# An antibody Fv against an inhibitor I9 domain-containing protein

The target was the inhibitor I9 domain-containing protein of Wallemia mellicola.

Target sequence, possibly a single domain of the protein: MNAEQHERYIVVFKDSASDAEIKNYAQEVESGGGKIVHHYNPDGIMKSFAGHIPQNVYTSLSAQSGQSPIDFIEKDKEMKIQ

Starting Fv, with the heavy chain (HC) and light chain (LC) each numbered sequentially: VH: EVQLLESGGGLVQPGGSLRLSCAASGFTFNDYLVAWVRQAPGKGLEWVSLLLVYSNKTYYADSVKGRFTISRDNSKNTLFLQMNRLRVEDTAVYFCVRSQSRALLYLALWGRGTLVTVSS VL: DIQMTQSPSTLSASVGDRVTMTCRASQTIYDLLAWYQQKPGKAPKLLIYQASNLQSGIPSRFSGSGSGTEFTLTISSLQPDDVATYYCQQYDQLLTFGLGTKVEIK

Here is the predicted structure of the unmutated complex.
Amino acid sequence: MNAEQHERYIVVFKDSASDAEIKNYAQEVESGGGKIVHHYNPDGIMKSFAGHIPQNVYTSLSAQSGQSPIDFIEKDKEMKIQ
Amino acid sequence: EVQLLESGGGLVQPGGSLRLSCAASGFTFNDYLVAWVRQAPGKGLEWVSLLLVYSNKTYYADSVKGRFTISRDNSKNTLFLQMNRLRVEDTAVYFCVRSQSRALLYLALWGRGTLVTVSS
Amino acid sequence: DIQMTQSPSTLSASVGDRVTMTCRASQTIYDLLAWYQQKPGKAPKLLIYQASNLQSGIPSRFSGSGSGTEFTLTISSLQPDDVATYYCQQYDQLLTFGLGTKVEIK
């Protein structure tokens, strides 16, 4: 399956997250068959990256929320005006 | 239904202060990134201040740092911009704006703007 | 500090023309670019986000393309209702607007 066929998400990290931790999570996405489209910028206002994330990887990342440096994950393509 | 409504603009002398308010309806601020953007007469758009509602972090353009303060009340339906030591170059229409996204700053919802004129 | 350079500053075209305007970032912003339309006396309106995604309710004659440092807004067939100033805005680091492209009918 082509990596771009997976849903696109933005993964946002807690302020306490280290650069190394964030990069490790981005590598987990790629190792699981995903693709990073917006790499983490250490100089940015948000500790985040965006990528195409396979469903099993997304489920794993979401399940860790209370115990991990991840703050939240937002789906990047299904924005609705409410 | 979903809207932002600014108020508090007006005429003020240089060195003066003014407080802008932005009332939100039809949504809660807690899920969005909010900002103030201004436009001087006949000029382009300039961001002024940003509030990352989920983390309460605030950011300011260099031109207003130390003079302006963005905040919200505990009800979280009203955003404020406290403007101190106003200068003539602060004259502009001030827009209250909100992101579509919790994380990304593309600005889908704009208020109508409120005019601030700083003049002797 | 990411600077956004828009060109041309003013663009004159006839109804029905294909209109193209550009926005250049001083460093890569990936696809984190939005386009806005502003008519005199009104607030800006979001047209495009993520460089190429058309906002809901915007006519399909508007399209965006580009990534990295160079971006294009295209109006496939200019209409009188499209007379406006168009701003690009990066959102990779804080936010920065270009100075705008004013589109006129000749």

All structures and effects described here were predicted by a structural model and remain unverified by experiment.

## CDR-H3 and the surrounding contacts

The first variant was HC Arg102Lys. The arginine, in CDR-H3, lay against target Phe72 and hydrogen-bonded through its backbone to target Glu74. Compared with the starting design, the variant showed no appreciable change in predicted affinity, so the starting design remained the current lead. Lysine kept both contacts, suggesting that another long, positive side chain could serve here.

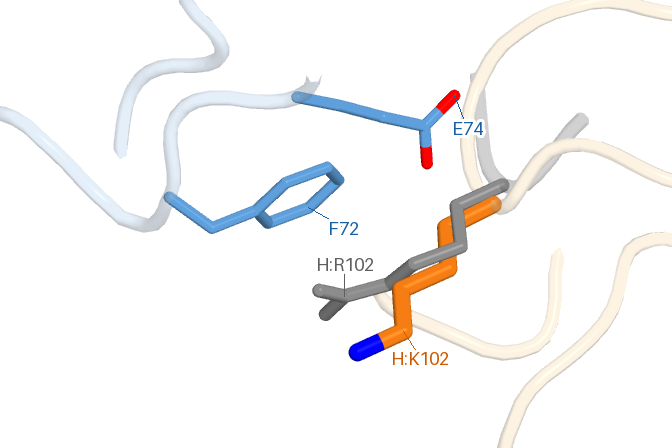
HC Arg102Lys, with the old side chain in gray, the new one in orange, and target Phe72 and Glu74 in blue. The close-ups each come from a single predicted structure, whose polar contacts are dashed; the text goes by what most predictions agree on, which may be fewer bonds.

LC Leu94Arg replaced a CDR-L3 leucine that rested on target Ile45. With it applied, predicted binding was maintained. Arginine only grazed that isoleucine, but HC Leu52 now reached it and HC Arg102 formed a salt bridge with target Glu74, perhaps in compensation.

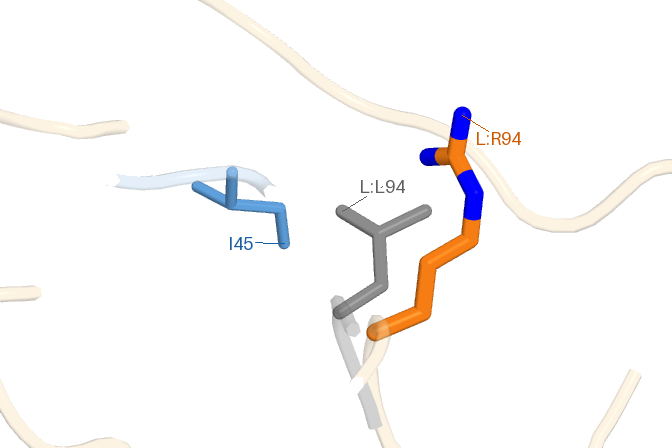
LC Leu94Arg beside target Ile45.

HC Tyr54Gln + HC Tyr106Ala removed two rings, the first lying on target Met46 and Phe72, the second without steady target contact. Relative to the current lead, the pair seemed to leave modelled complex formation unaffected. HC Gln54 merely brushed target Asp71, while HC Leu52 met target Ile45 and the backbone bond to target Glu74 passed from HC Arg102 to HC Ala103. These adjustments may have offset the lost packing.

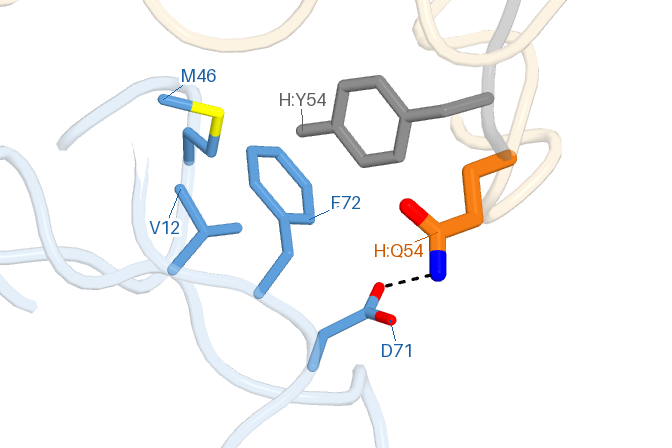
HC Tyr54Gln with target Val12, Met46, Asp71 and Phe72.

HC Leu104Phe + LC Leu32Phe enlarged leucines that touched target Ile10 and His38, respectively. The variant showed a loss of predicted affinity. Both contacts survived and HC Phe104 also reached target Asp76, so the contacts did not explain the loss, and this variant could not assign it to either change.

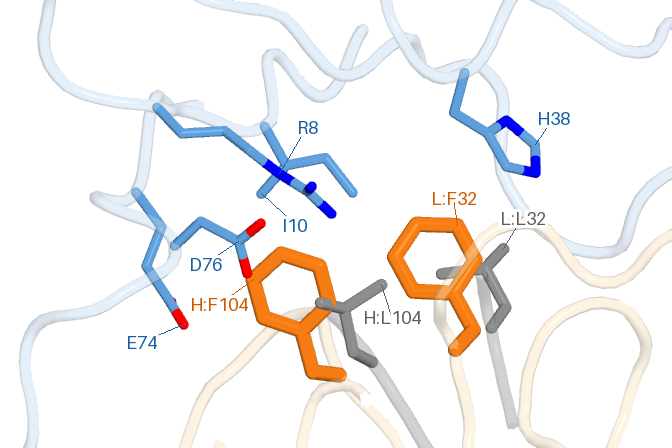
HC Leu104Phe + LC Leu32Phe among target Arg8, Ile10, His38, Glu74 and Asp76.

HC Leu50Ile altered a CDR-H2 residue in marginal contact with target Ile45. With this change, binding was expected to hold steady. The new isoleucine made no lasting target contact, but there had probably been little to lose.

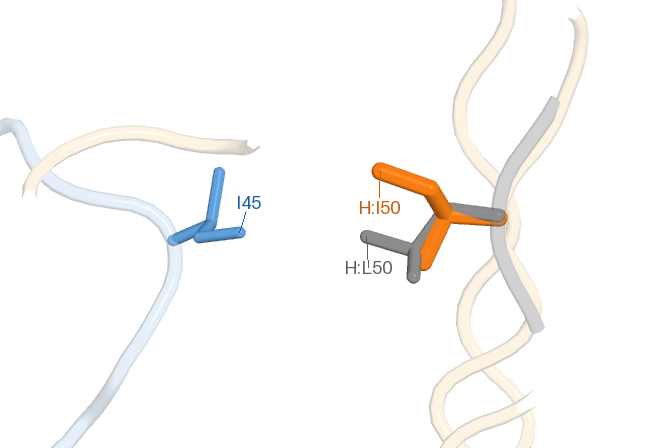
HC Leu50Ile near target Ile45.

## HC position 102

HC Arg102Thr put a short, neutral residue in place of the arginine at target Phe72 and Glu74. It seemed to disfavor complex formation in the model. The Fv adopted a different pose, with threonine hydrogen-bonding to the backbone of target Lys75 and Lys77 and touching target Lys77 and Met79. Loss of either length or charge might have unsettled the original arrangement.

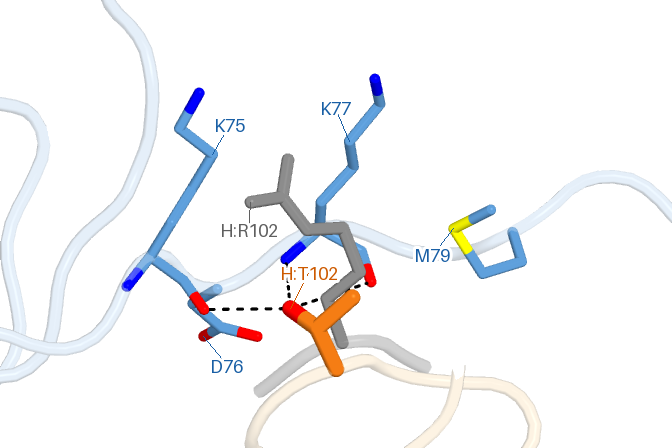
HC Arg102Thr with target Lys75, Asp76, Lys77 and Met79, the old binder overlaid on the new pose.

HC Arg102Met kept much of the same arginine's length but removed its charge. Compared with the current lead, this binder lost predicted affinity. The pose again differed, placing methionine on target Ile10 and Met46. Since lysine had been tolerated, positive charge near target Glu74 appeared to matter more than length alone.

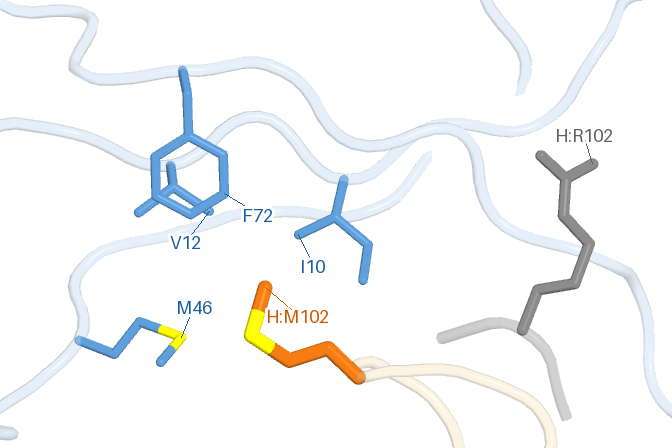
HC Arg102Met with target Ile10, Val12, Met46 and Phe72, the old binder overlaid on the new pose.

HC Arg102Tyr introduced a ring where the arginine met target Phe72. With it applied, computed binding was reduced. The pose shifted, and tyrosine lay on target Glu74 with its backbone bonded to target Asp76. New polar contacts formed, but HC Leu104 left target Ile10 and LC Tyr30 left target His38. A ring apparently could not stand in for the charge.

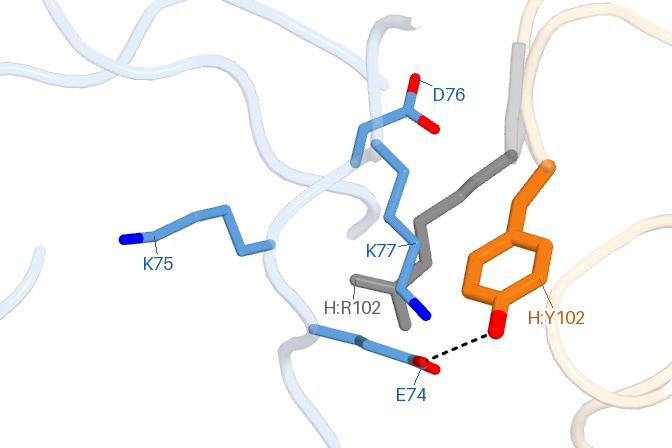
HC Arg102Tyr with target Glu74, Lys75, Asp76 and Lys77, the old binder overlaid on the new pose.

## The light-chain loops and the edge of CDR-H2

LC Ile29Val shortened a CDR-L1 residue that had no steady target contact. Predicted complex formation was essentially unaffected. Valine likewise stayed clear of the target, which probably explained the indifference.

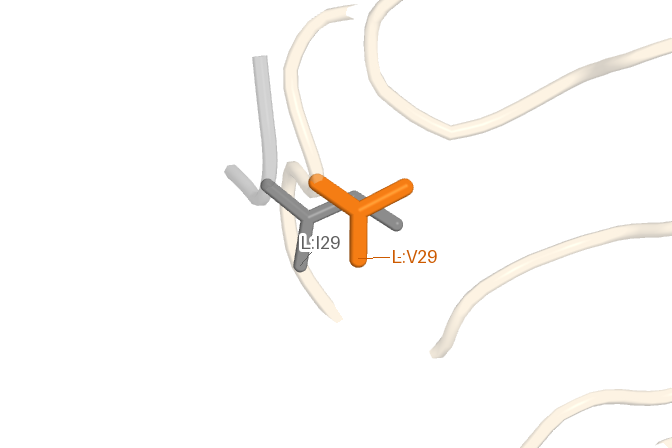
LC Ile29Val, with no target residue near enough to be drawn.

HC Ser55Asn + LC Leu94Phe changed a serine without a regular target partner and the leucine on target Ile45. The variant showed a gain in predicted affinity and became the current lead. HC Asn55 lightly touched target Asp15, while LC Phe94 and HC Leu52 both met target Ile45. In addition, LC Asp92 hydrogen-bonded to target Asn41 and LC Gln93 settled against target Asp43. Better seating of CDR-L3 was a plausible cause, although neither change was tested alone.

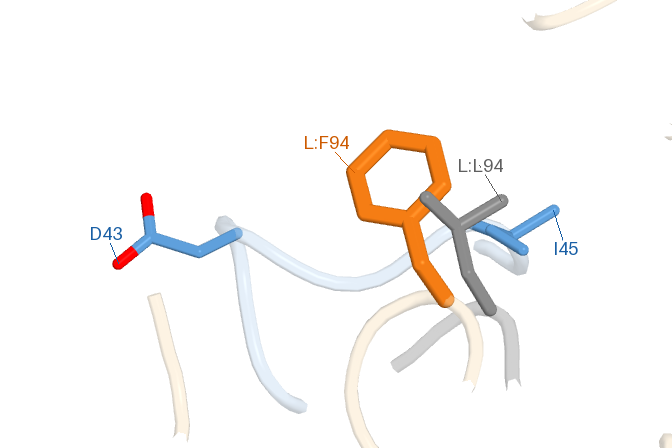
LC Leu94Phe with target Asp43 and Ile45.

LC Tyr30Gln + LC Gln93Tyr replaced a tyrosine then lying on target His38 and His39 and the glutamine on target Asp43. With both applied, modelled binding was maintained. LC Gln30 kept target His38 and bonded to the backbone of target His39, and LC Tyr93 hydrogen-bonded to target Asn41. Losses elsewhere, including the contact of HC Tyr54 with target Phe72, may have cancelled these additions.

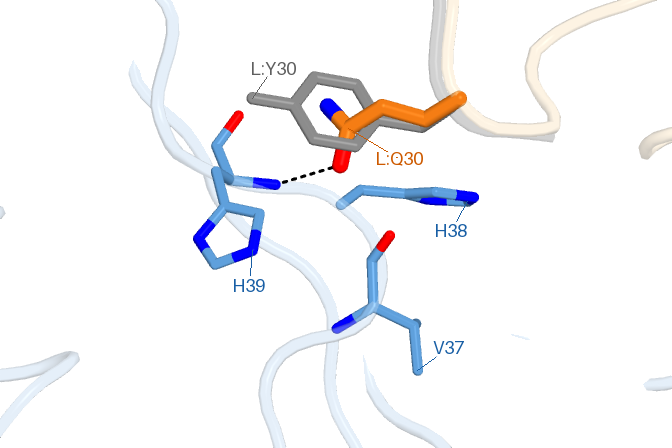
LC Tyr30Gln beside target Val37, His38 and His39.

LC Leu32Phe, at the leucine touching target His38, was next made alone. It seemed to leave computed complex formation unaffected. The ring kept that contact, although the CDR-L3 contacts with target Asn41 and Asp43 lapsed. This pointed to HC Leu104Phe as the source of the earlier pair's loss, but only tentatively, because the background differed.

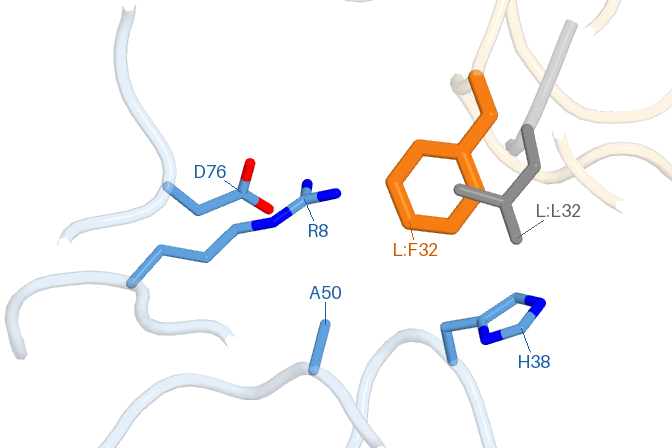
LC Leu32Phe with target Arg8, His38, Ala50 and Asp76.

## The heavy chain at target Phe72 and Glu74

HC Arg102Tyr was repeated on the current lead, where arginine still contacted target Phe72 and Glu74. The variant showed a large loss of predicted affinity. Tyrosine retained both contacts, while CDR-L3 released target Asn41 and Asp43. That release had been harmless in the preceding variant, so the missing positive charge was the likelier cause.

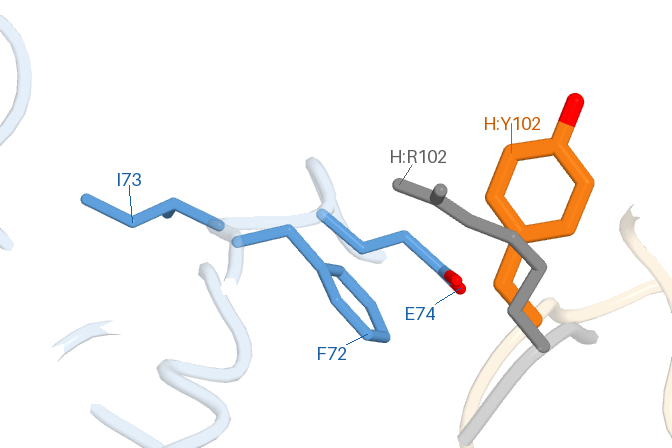
HC Arg102Tyr against target Phe72, Ile73 and Glu74.

HC Tyr54Phe removed the hydroxyl from a ring nestled among target Val12, Met46 and Phe72. With it applied, predicted binding was enhanced, and the change was carried forward. Phenylalanine kept the same partners, HC Leu52 reached target Met46, and HC Tyr59 bonded to the backbone of target Ile45. This nonpolar patch presumably preferred a ring with no hydroxyl to desolvate, although the earlier glutamine variant suggested that a ring was not indispensable.

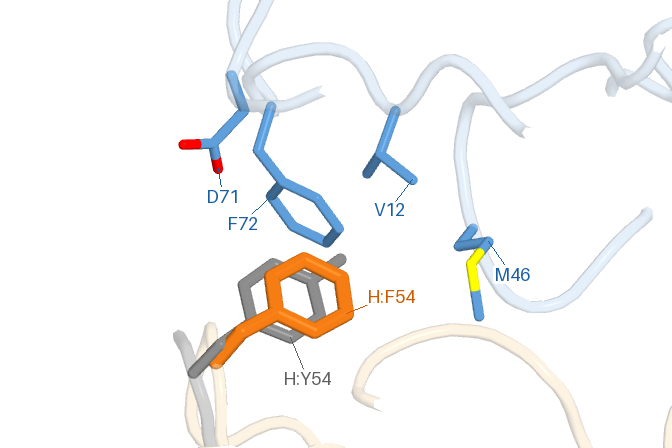
HC Tyr54Phe among target Val12, Met46, Asp71 and Phe72.

HC Leu104Arg placed a charge where leucine touched target Ile10 and Asp76. It seemed to favor complex formation in the model, and this variant became the current lead. Arginine formed a salt bridge with target Glu74 and lay along target Asp76. Meanwhile HC Leu33 and HC Leu50 closed on target Ile45 as LC Phe94 withdrew. The two acidic residues probably suited a cation better than leucine or the phenylalanine tried earlier.

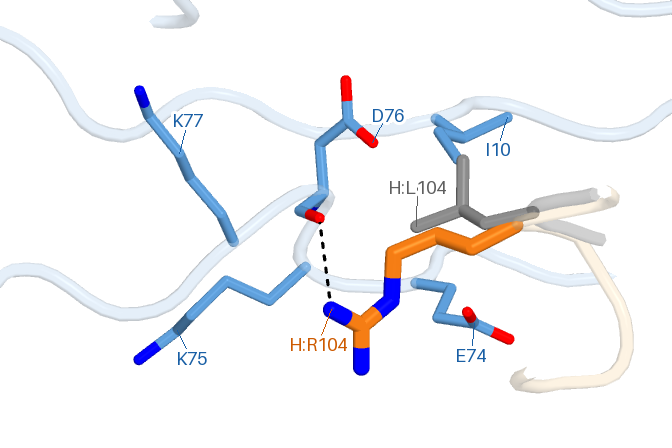
HC Leu104Arg with target Ile10, Glu74, Lys75, Asp76 and Lys77.

## Around target Ile45

HC Tyr59Phe altered a tyrosine that rested on target Ile45 and hydrogen-bonded to its backbone. Compared with the current lead, predicted affinity was about unchanged, and the change was not kept. The ring stayed in contact without the bond, which had perhaps been worth little more than a bond to water.

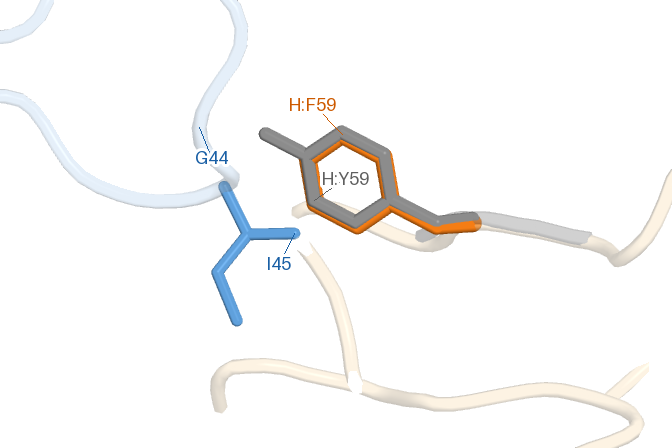
HC Tyr59Phe beside target Gly44 and Ile45.

HC Leu33Phe + HC Leu105Phe enlarged two leucines on target Ile45, the second also touching target Met46. With both applied, predicted binding was reduced. HC Phe105 kept its partners, but HC Phe33 lost contact, and HC Arg104 left target Glu74 and Asp76 for a position near the like charge of target Arg8. Added bulk may have displaced the salt bridge, though neither change could be singled out.

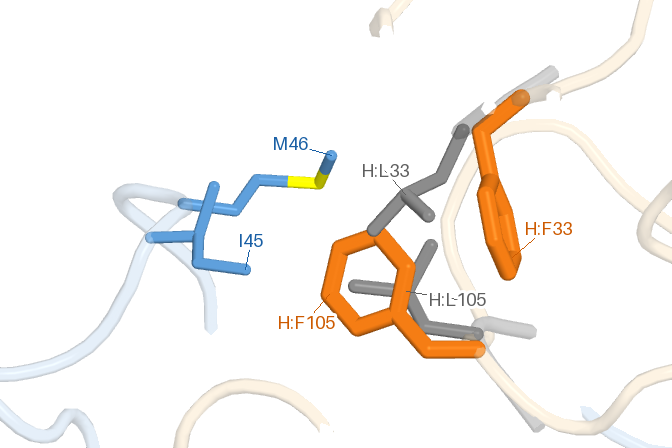
HC Leu33Phe + HC Leu105Phe with target Ile45 and Met46.

## The interface as a whole

The best design carried HC Tyr54Phe + HC Ser55Asn + HC Leu104Arg + LC Leu94Phe. It was predicted to bind far better than the starting Fv, and its interface was modelled with confidence.

Final sequence: VH: EVQLLESGGGLVQPGGSLRLSCAASGFTFNDYLVAWVRQAPGKGLEWVSLLLVFNNKTYYADSVKGRFTISRDNSKNTLFLQMNRLRVEDTAVYFCVRSQSRARLYLALWGRGTLVTVSS VL: DIQMTQSPSTLSASVGDRVTMTCRASQTIYDLLAWYQQKPGKAPKLLIYQASNLQSGIPSRFSGSGSGTEFTLTISSLQPDDVATYYCQQYDQFLTFGLGTKVEIK

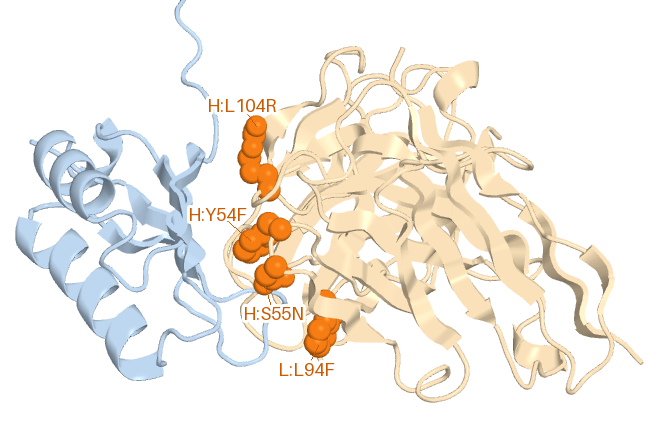
The final complex, with the target in pale blue, the binder in pale orange and the changed side chains as orange spheres.

The predictions favored long, positive side chains at HC positions 102 and 104, near target Glu74 and Asp76, with HC Ser101 and the backbone of HC Ala103 also bonding to target Glu74. They favored nonpolar cover for the hydrophobic patch: HC Phe54 on target Val12, Met46 and Phe72, and leucines at HC positions 33, 50, 52 and 105 around target Ile45, joined by either tyrosine or phenylalanine at HC position 59. HC Asn55 and LC Phe94 were favored only as a pair, and neither held a steady target contact in the final model.

Salt bridges from HC Lys57 to target Asp15 and from LC Asp31 to target Arg8 persisted but were never probed, while the light-chain contacts from target His38 to Asp43 tolerated some variation. The predictions argued against neutral residues at HC position 102 and, less certainly because the changes came in pairs, against phenylalanine at HC position 104 or at HC positions 33 and 105 together.